Target, a Methylobacterium DnaA N-terminal domain-containing protein: MHVDESVSGGGGSGGGNGSTEAAAAWGRVKRRLRAELGEDVFASWFARLELDCVVGGTARLTVPTRFLKSWIESHYLDRVLNTFKAEVEEIGRIEVGVRGTTAPVRPTRSRRHASLTLS

Starting design, a 90-residue minibinder: QSYYDLSKLLHEVERKLRPIPDFSFTLTLRPDDDGTLYAILRINSGGKTRFYMIEIASRRRRSSRRSLRRALRRILRRVRRILRRFRRRR

Modelled complex:
Amino acid sequence: MHVDESVSGGGGSGGGNGSTEAAAAWGRVKRRLRAELGEDVFASWFARLELDCVVGGTARLTVPTRFLKSWIESHYLDRVLNTFKAEVEEIGRIEVGVRGTTAPVRPTRSRRHASLTLS
Amino acid sequence: QSYYDLSKLLHEVERKLRPIPDFSFTLTLRPDDDGTLYAILRINSGGKTRFYMIEIASRRRRSSRRSLRRALRRILRRVRRILRRFRRRR
């Protein structure tokens, strides 16, 4: 395991890279979401969305309430995933948890596109 | 009583803002299990639907009527700003 760094320096990186890099990528993701959705939509749904960690191709995000978790999962999961992939190619999954609970967030498959039909 | 007052105010906002061609909206109150109260603004315009959320109150303690009035003003100001964008015509 320690041999990876002493061997020829391919650009490959293992899991568990620094949190600073993930935080910077998250900043870029938020900037793109704001540009795509506009200030008012972003302020409604994304301003309180925080990155917890990135592990094994999964970005774990958190929100302060169950309502916000459900809304993001139902309406924005695919957009968040695609935007994150554009910044970090290894991301294949998004998980959303609620801050202030001890229960782990189950991996959630990205829903197929948000419904185009209005309810 | 405070919930009733908020519903009445939201109804007045809906009544004052008349629909225009290819534009409609609704405003709904959504309480959460933790006592947080949201106002959800749904706008249909140009064949697209957008949803906006305004957090009204987080119930840690029973708060004063003054804090509820401030929340109502924030809702109205934000709703008016959002809807003004959809009312501009060129």

The site centred on the target's Trp45, Phe67 and Trp71. The binder's third strand lay against this aromatic patch, its backbone hydrogen-bonding to target Ser44 and Trp45. Its first two strands reached target Thr65 and Phe67, while its second helix faced target Asp40.

All structures and outcomes here were computed, not measured. Each round mutated the incumbent, the best design so far.

## Round 1: R81Q

Arg81, in the binder's second helix, formed a salt bridge with target Asp40. The predicted verdict on R81Q was roughly unchanged binding, so the incumbent stayed. Gln81 made no lasting contact, but the pose shifted and binder Arg78 paired with Asp40, probably compensating.

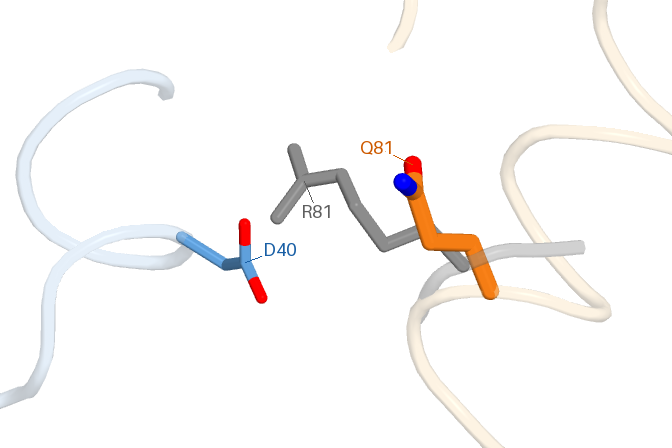
R81Q beside target Asp40, with the old side chain gray, the new one orange and the target blue. Here and below, any dashes link polar atoms that lie close in one sampled model; the description keeps to bonds found in a majority of the models.

## Round 2: R50Q

Arg50, on the third strand, only grazed target Leu37. Per the model, R50Q probably boosted affinity, and it was carried forward. Gln50 rested against target Val41, perhaps because a shorter, neutral side chain suited that nonpolar neighbour. The binder repositioned, losing Asp32's hydrogen bond to target Thr65 but bringing its Leu10 and Leu17 against the target's C-terminal tail.

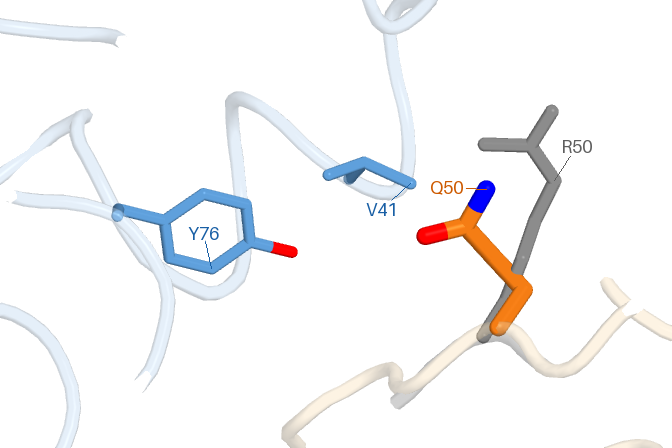
R50Q with target Val41 and Tyr76, the old binder overlaid on the new pose.

## Round 3: T28V+L29W+R30H

On the first strand, Thr28 hydrogen-bonded to target Ser115, Leu29 paired backbones with target Ala114, and Arg30 touched target Phe67 and His113. The model said these mutations weakened the interface, and they were dropped. His30 retained Phe67, but all three positions lost the tail as the pose moved. Removing threonine's hydroxyl or adding tryptophan's bulk may have contributed.

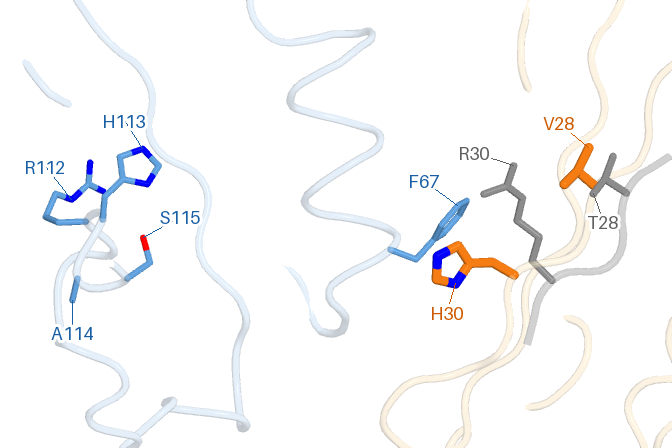
R30H and T28V with target Phe67, His113 and Ser115.

## Round 4: Y52F

Tyr52, on the third strand, lay against target Asp40 and Val41. Y52F seemed to hurt predicted binding, so tyrosine stayed. Phe52 kept both neighbours, although the binder's first helix lost the target's tail. The hydroxyl may have suited the polar surroundings of Asp40, but the local contacts did not explain the loss.

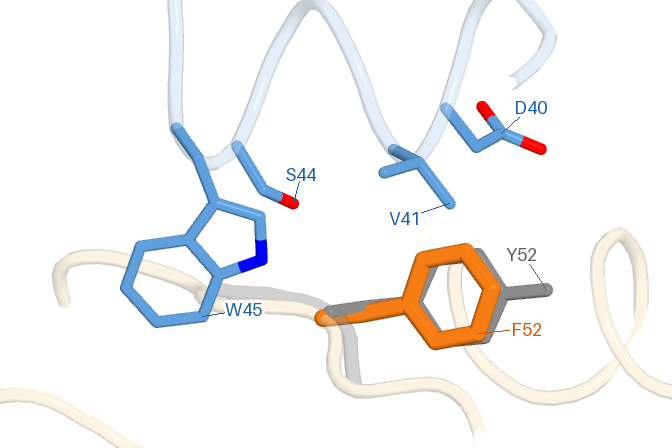
Y52F with target Asp40, Val41, Ser44 and Trp45.

## Round 5: F25V+L27A+R81M

First-strand Phe25 and Leu27 paired backbones with target Leu118 and Leu116, while Arg81 bridged to target Asp40. With these mutations, the modelled binder held the target less firmly, and the incumbent stood. None of the replacements kept a steady contact. The smaller side chains may have supported the strand pairing less well.

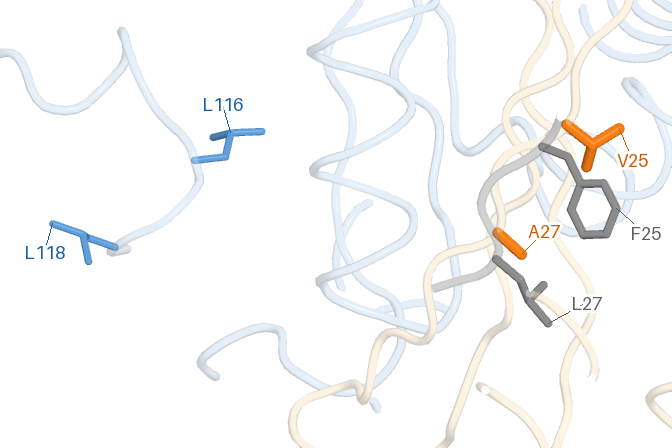
F25V and L27A with target Leu116 and Leu118.

## Round 6: F25L+I40P+Q50E

Phe25 touched target Leu118, second-strand Ile40 met the target's aromatic patch, and Gln50 touched target Val41. From what the model said, this combination likely diminished binding greatly, and it was discarded. Leu25 preserved its contacts, but Pro40 lost target Trp45 and Glu50 scarcely reached Val41. Proline, which lacks the amide hydrogen used in strand pairing, was a plausible but unproven culprit.

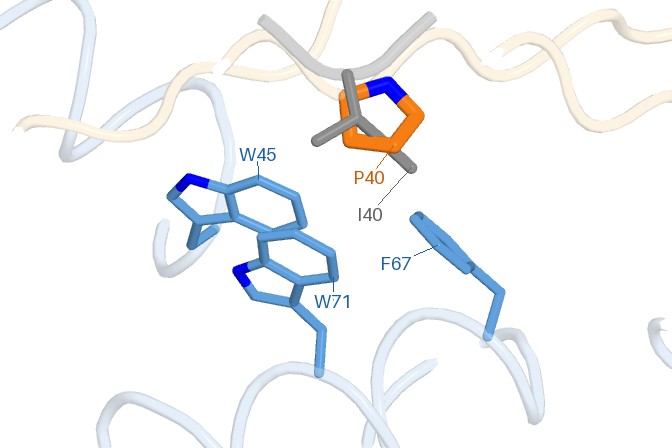
I40P with target Trp45, Phe67 and Trp71.

## Round 7: K16R+D34H+M53L

First-helix Lys16 had no stable target contact, loop residue Asp34 brushed target Thr65, and third-strand Met53 lay on target Ser44 and Trp45. The predicted verdict was improved binding, making this the incumbent. Leu53 kept the backbone bond to Ser44 and added target Phe67, suggesting that leucine fitted the patch better, though it was not tested alone. Arg16 and His34 made little or no contact. In the shifted pose, the first helix left the tail and binder Asp33 engaged target Thr65 and Arg66.

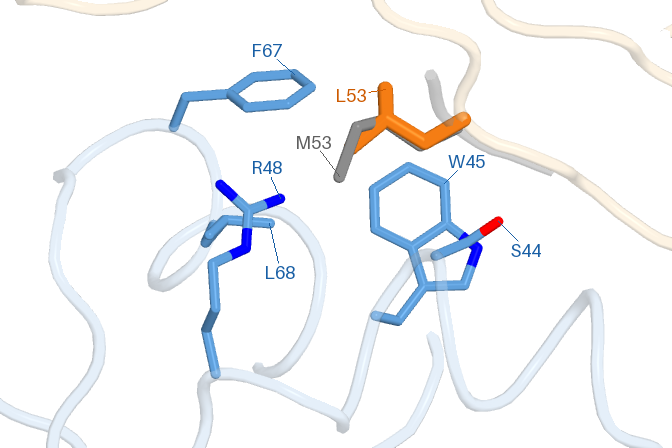
M53L with target Ser44, Trp45 and Phe67.

## Round 8: D33Q+F51T+L53Y

Loop residue Asp33 hydrogen-bonded to the backbone of target Arg66 and Phe67, while Phe51 and Leu53 covered the aromatic patch. Per the model, these mutations probably lowered affinity sharply, and they were rejected. No reliable pose emerged, so new contacts were unknown. Lost charge, lost aromatic packing or crowding at position 53 could each have mattered.

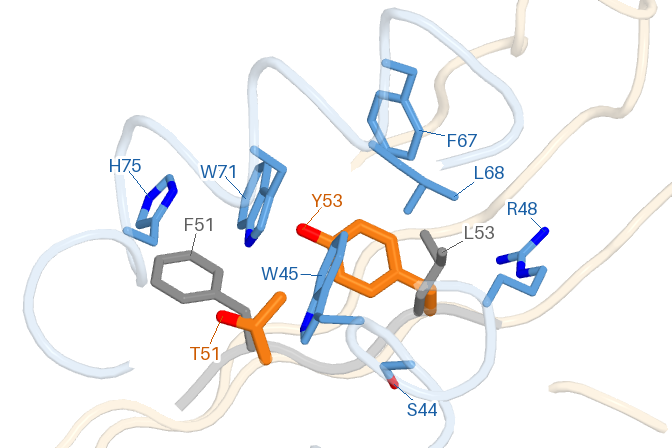
L53Y and F51T overlaid on the earlier pose, with target Trp45, Phe67, Trp71 and His75.

## Round 9: P31M+D33R+L53V

First-strand Pro31 grazed target Phe67, Asp33 bonded to that residue's backbone, and Leu53 packed against it. The model said this set greatly weakened the interface, so the incumbent remained. The binder could not be placed with confidence. Reversing the charge at position 33, beside target Arg66, may have caused repulsion.

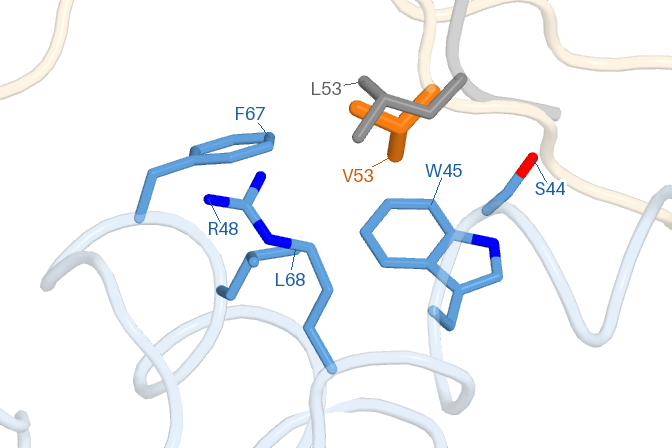
L53V with target Ser44, Trp45 and Phe67.

## Round 10: I40V

Binder Ile40 touched target Phe67 and Trp71. I40V seemed not to matter for predicted binding, and isoleucine stayed. Val40 met target Trp45 and Trp71, suggesting that either beta-branched, strand-favoring side chain could serve here.

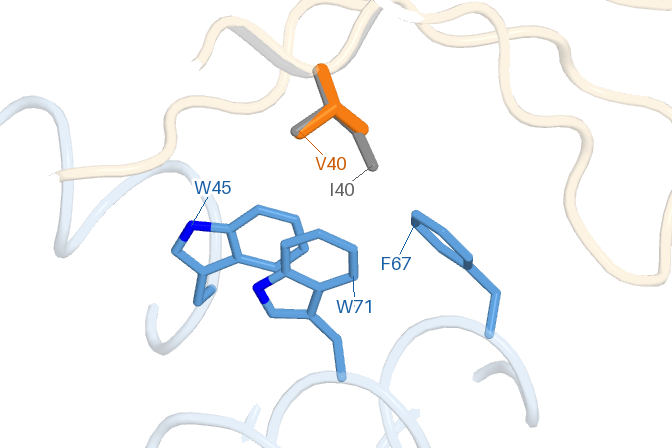
I40V with target Trp45, Phe67 and Trp71, the old binder overlaid on the new pose.

## Round 11: R30E+D33V+I82M

Arg30 touched target Phe67, Asp33 bonded to the target backbone, and second-helix Ile82 rested on target Asp40. With these mutations, the modelled binder held the target far less firmly, and none was kept. No trustworthy pose was available to explain why, although valine could not have reproduced aspartate's side-chain hydrogen bonds.

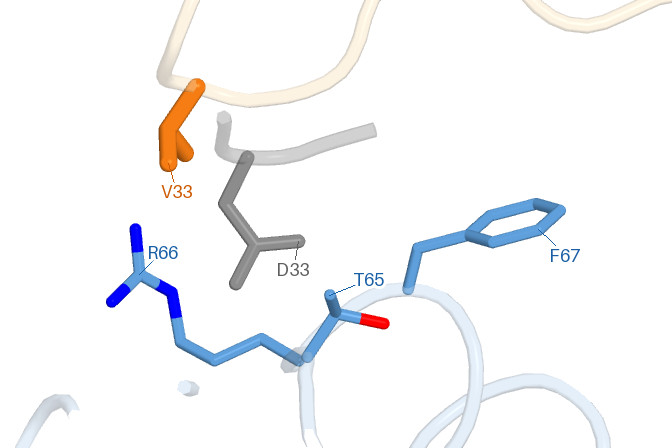
D33V overlaid on the earlier pose, with target Thr65, Arg66 and Phe67.

## Round 12: P21V+D33E+A71I

Loop residue Pro21 and second-helix Ala71 had no steady target contacts, while Asp33 bonded to target Arg66 and Phe67. From what the model said, the trio likely enhanced binding, and it became the incumbent. Glu33 kept aspartate's contacts, and Val21 and Ile71 gained none, leaving the improvement unexplained. A longer acidic side chain might have reached the exposed backbone at the start of the target helix more comfortably.

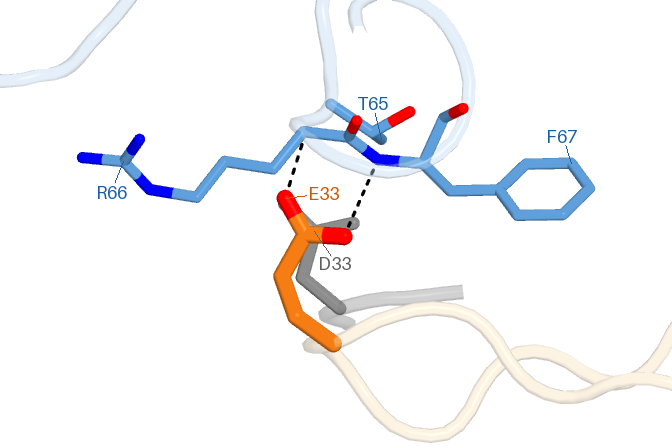
D33E with target Thr65, Arg66 and Phe67.

## Round 13: D32H+H34F+R85I

Asp32 touched target Phe67, His34 brushed target Pro64 and Thr65, and second-helix Arg85 formed a salt bridge with target Asp40. The predicted verdict was greatly reduced binding, and the incumbent stood. His32 met target Thr65 and Phe67, Phe34 reached target Thr101, and Ile85 only skimmed Asp40, which binder Arg81 took up. In the altered pose, binder Glu33 lost its bond to Phe67, which may have compounded the loss of Arg85.

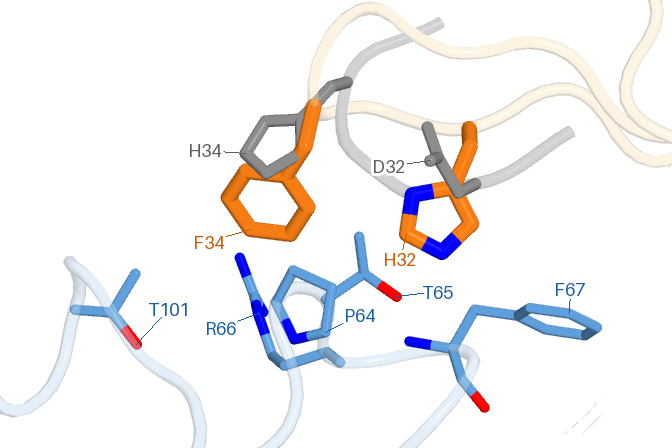
D32H and H34F with target Thr65, Phe67 and Thr101.

## Round 14: L10A

First-helix Leu10 had no persistent target contact in this incumbent. Per the model, L10A probably lowered affinity, so leucine stayed. Ala10 had none either, so contacts offered no explanation. Leucine may have supported the binder's own fold.

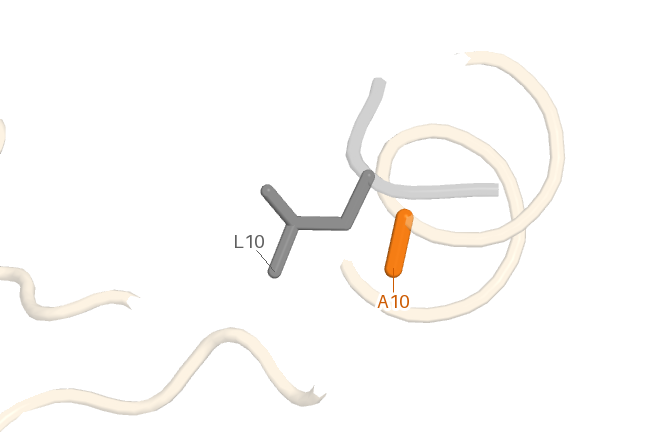
L10A, the old binder overlaid on the new pose, with no target residue near enough to draw.

## Round 15: F51Y+L53V+R85Q

Phe51 and Leu53 covered the aromatic patch, and Arg85 paired with target Asp40. The model said these mutations severely weakened the interface, and they were dropped. Tyr51 and Val53 kept their predecessors' contacts, while Gln85 lost the salt bridge and binder Arg81 formed one instead. Arg81 may have been a poor substitute, or the new strand residues may have fitted less snugly.

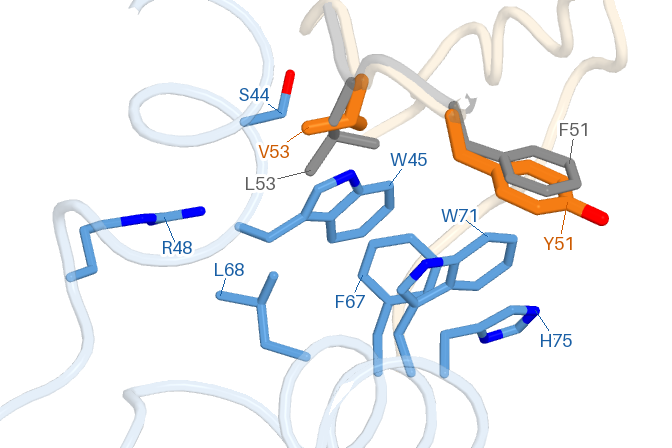
F51Y and L53V with target Trp45, Phe67, Trp71 and His75.

## Round 16: P31W+I82L+R89Q

Pro31 had no steady contact, Ile82 rested on target Asp40, and second-helix Arg89 skimmed target Ala35 through Gly38. With these mutations, the modelled binder held the target less firmly, and the incumbent remained. The pose shifted, bringing Trp31 against target Arg112 and the first helix against the tail, while Leu82 and Gln89 drew away from the target. The tail contacts apparently did not offset losses elsewhere.

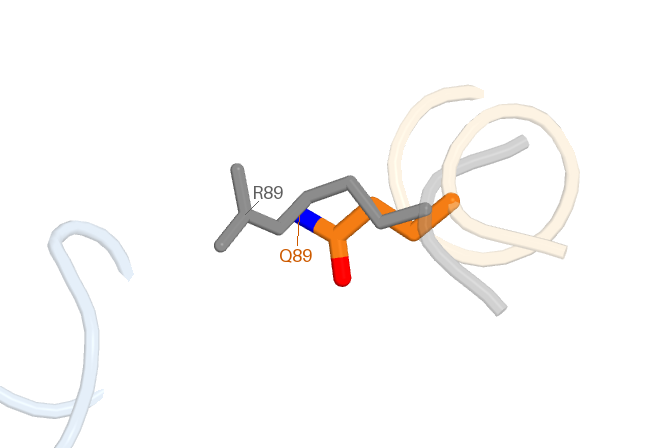
R89Q, the old binder overlaid on the new pose, with no target residue near enough to draw.

## The final design

The best design came from round 12 and carried K16R+P21V+D33E+D34H+R50Q+M53L+A71I. It was predicted to bind far better than the start, with a confidently modelled interface.

Final sequence: QSYYDLSKLLHEVERRLRPIVDFSFTLTLRPDEHGTLYAILRINSGGKTQFYLIEIASRRRRSSRRSLRRILRRILRRVRRILRRFRRRR

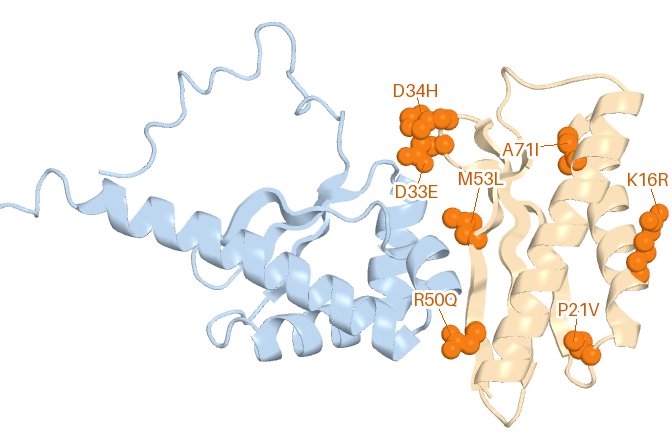
The final complex, with the target pale blue, the binder pale orange and mutated side chains as orange spheres.

The predictions favored a third strand hydrogen-bonded through its backbone to target Ser44 and Trp45, with hydrophobic side chains covering the aromatic patch: binder Phe51, Leu53, and isoleucine or valine at 40. Beside target Val41, they preferred glutamine over arginine at binder position 50 and tyrosine over phenylalanine at 52. At the edges, the best designs placed an acidic residue at 33 against the backbone of target Arg66 and Phe67, and binder Ile82 and Arg85 against target Asp40.

The predictions disfavored trimming binder Leu10 to alanine. They also disfavored combinations that put proline at 40, removed the charge at 33 or 85, or replaced Phe51 or Leu53, although those mutations were never isolated. Contacts with the target's tail came and went, and the best predicted interface did without them.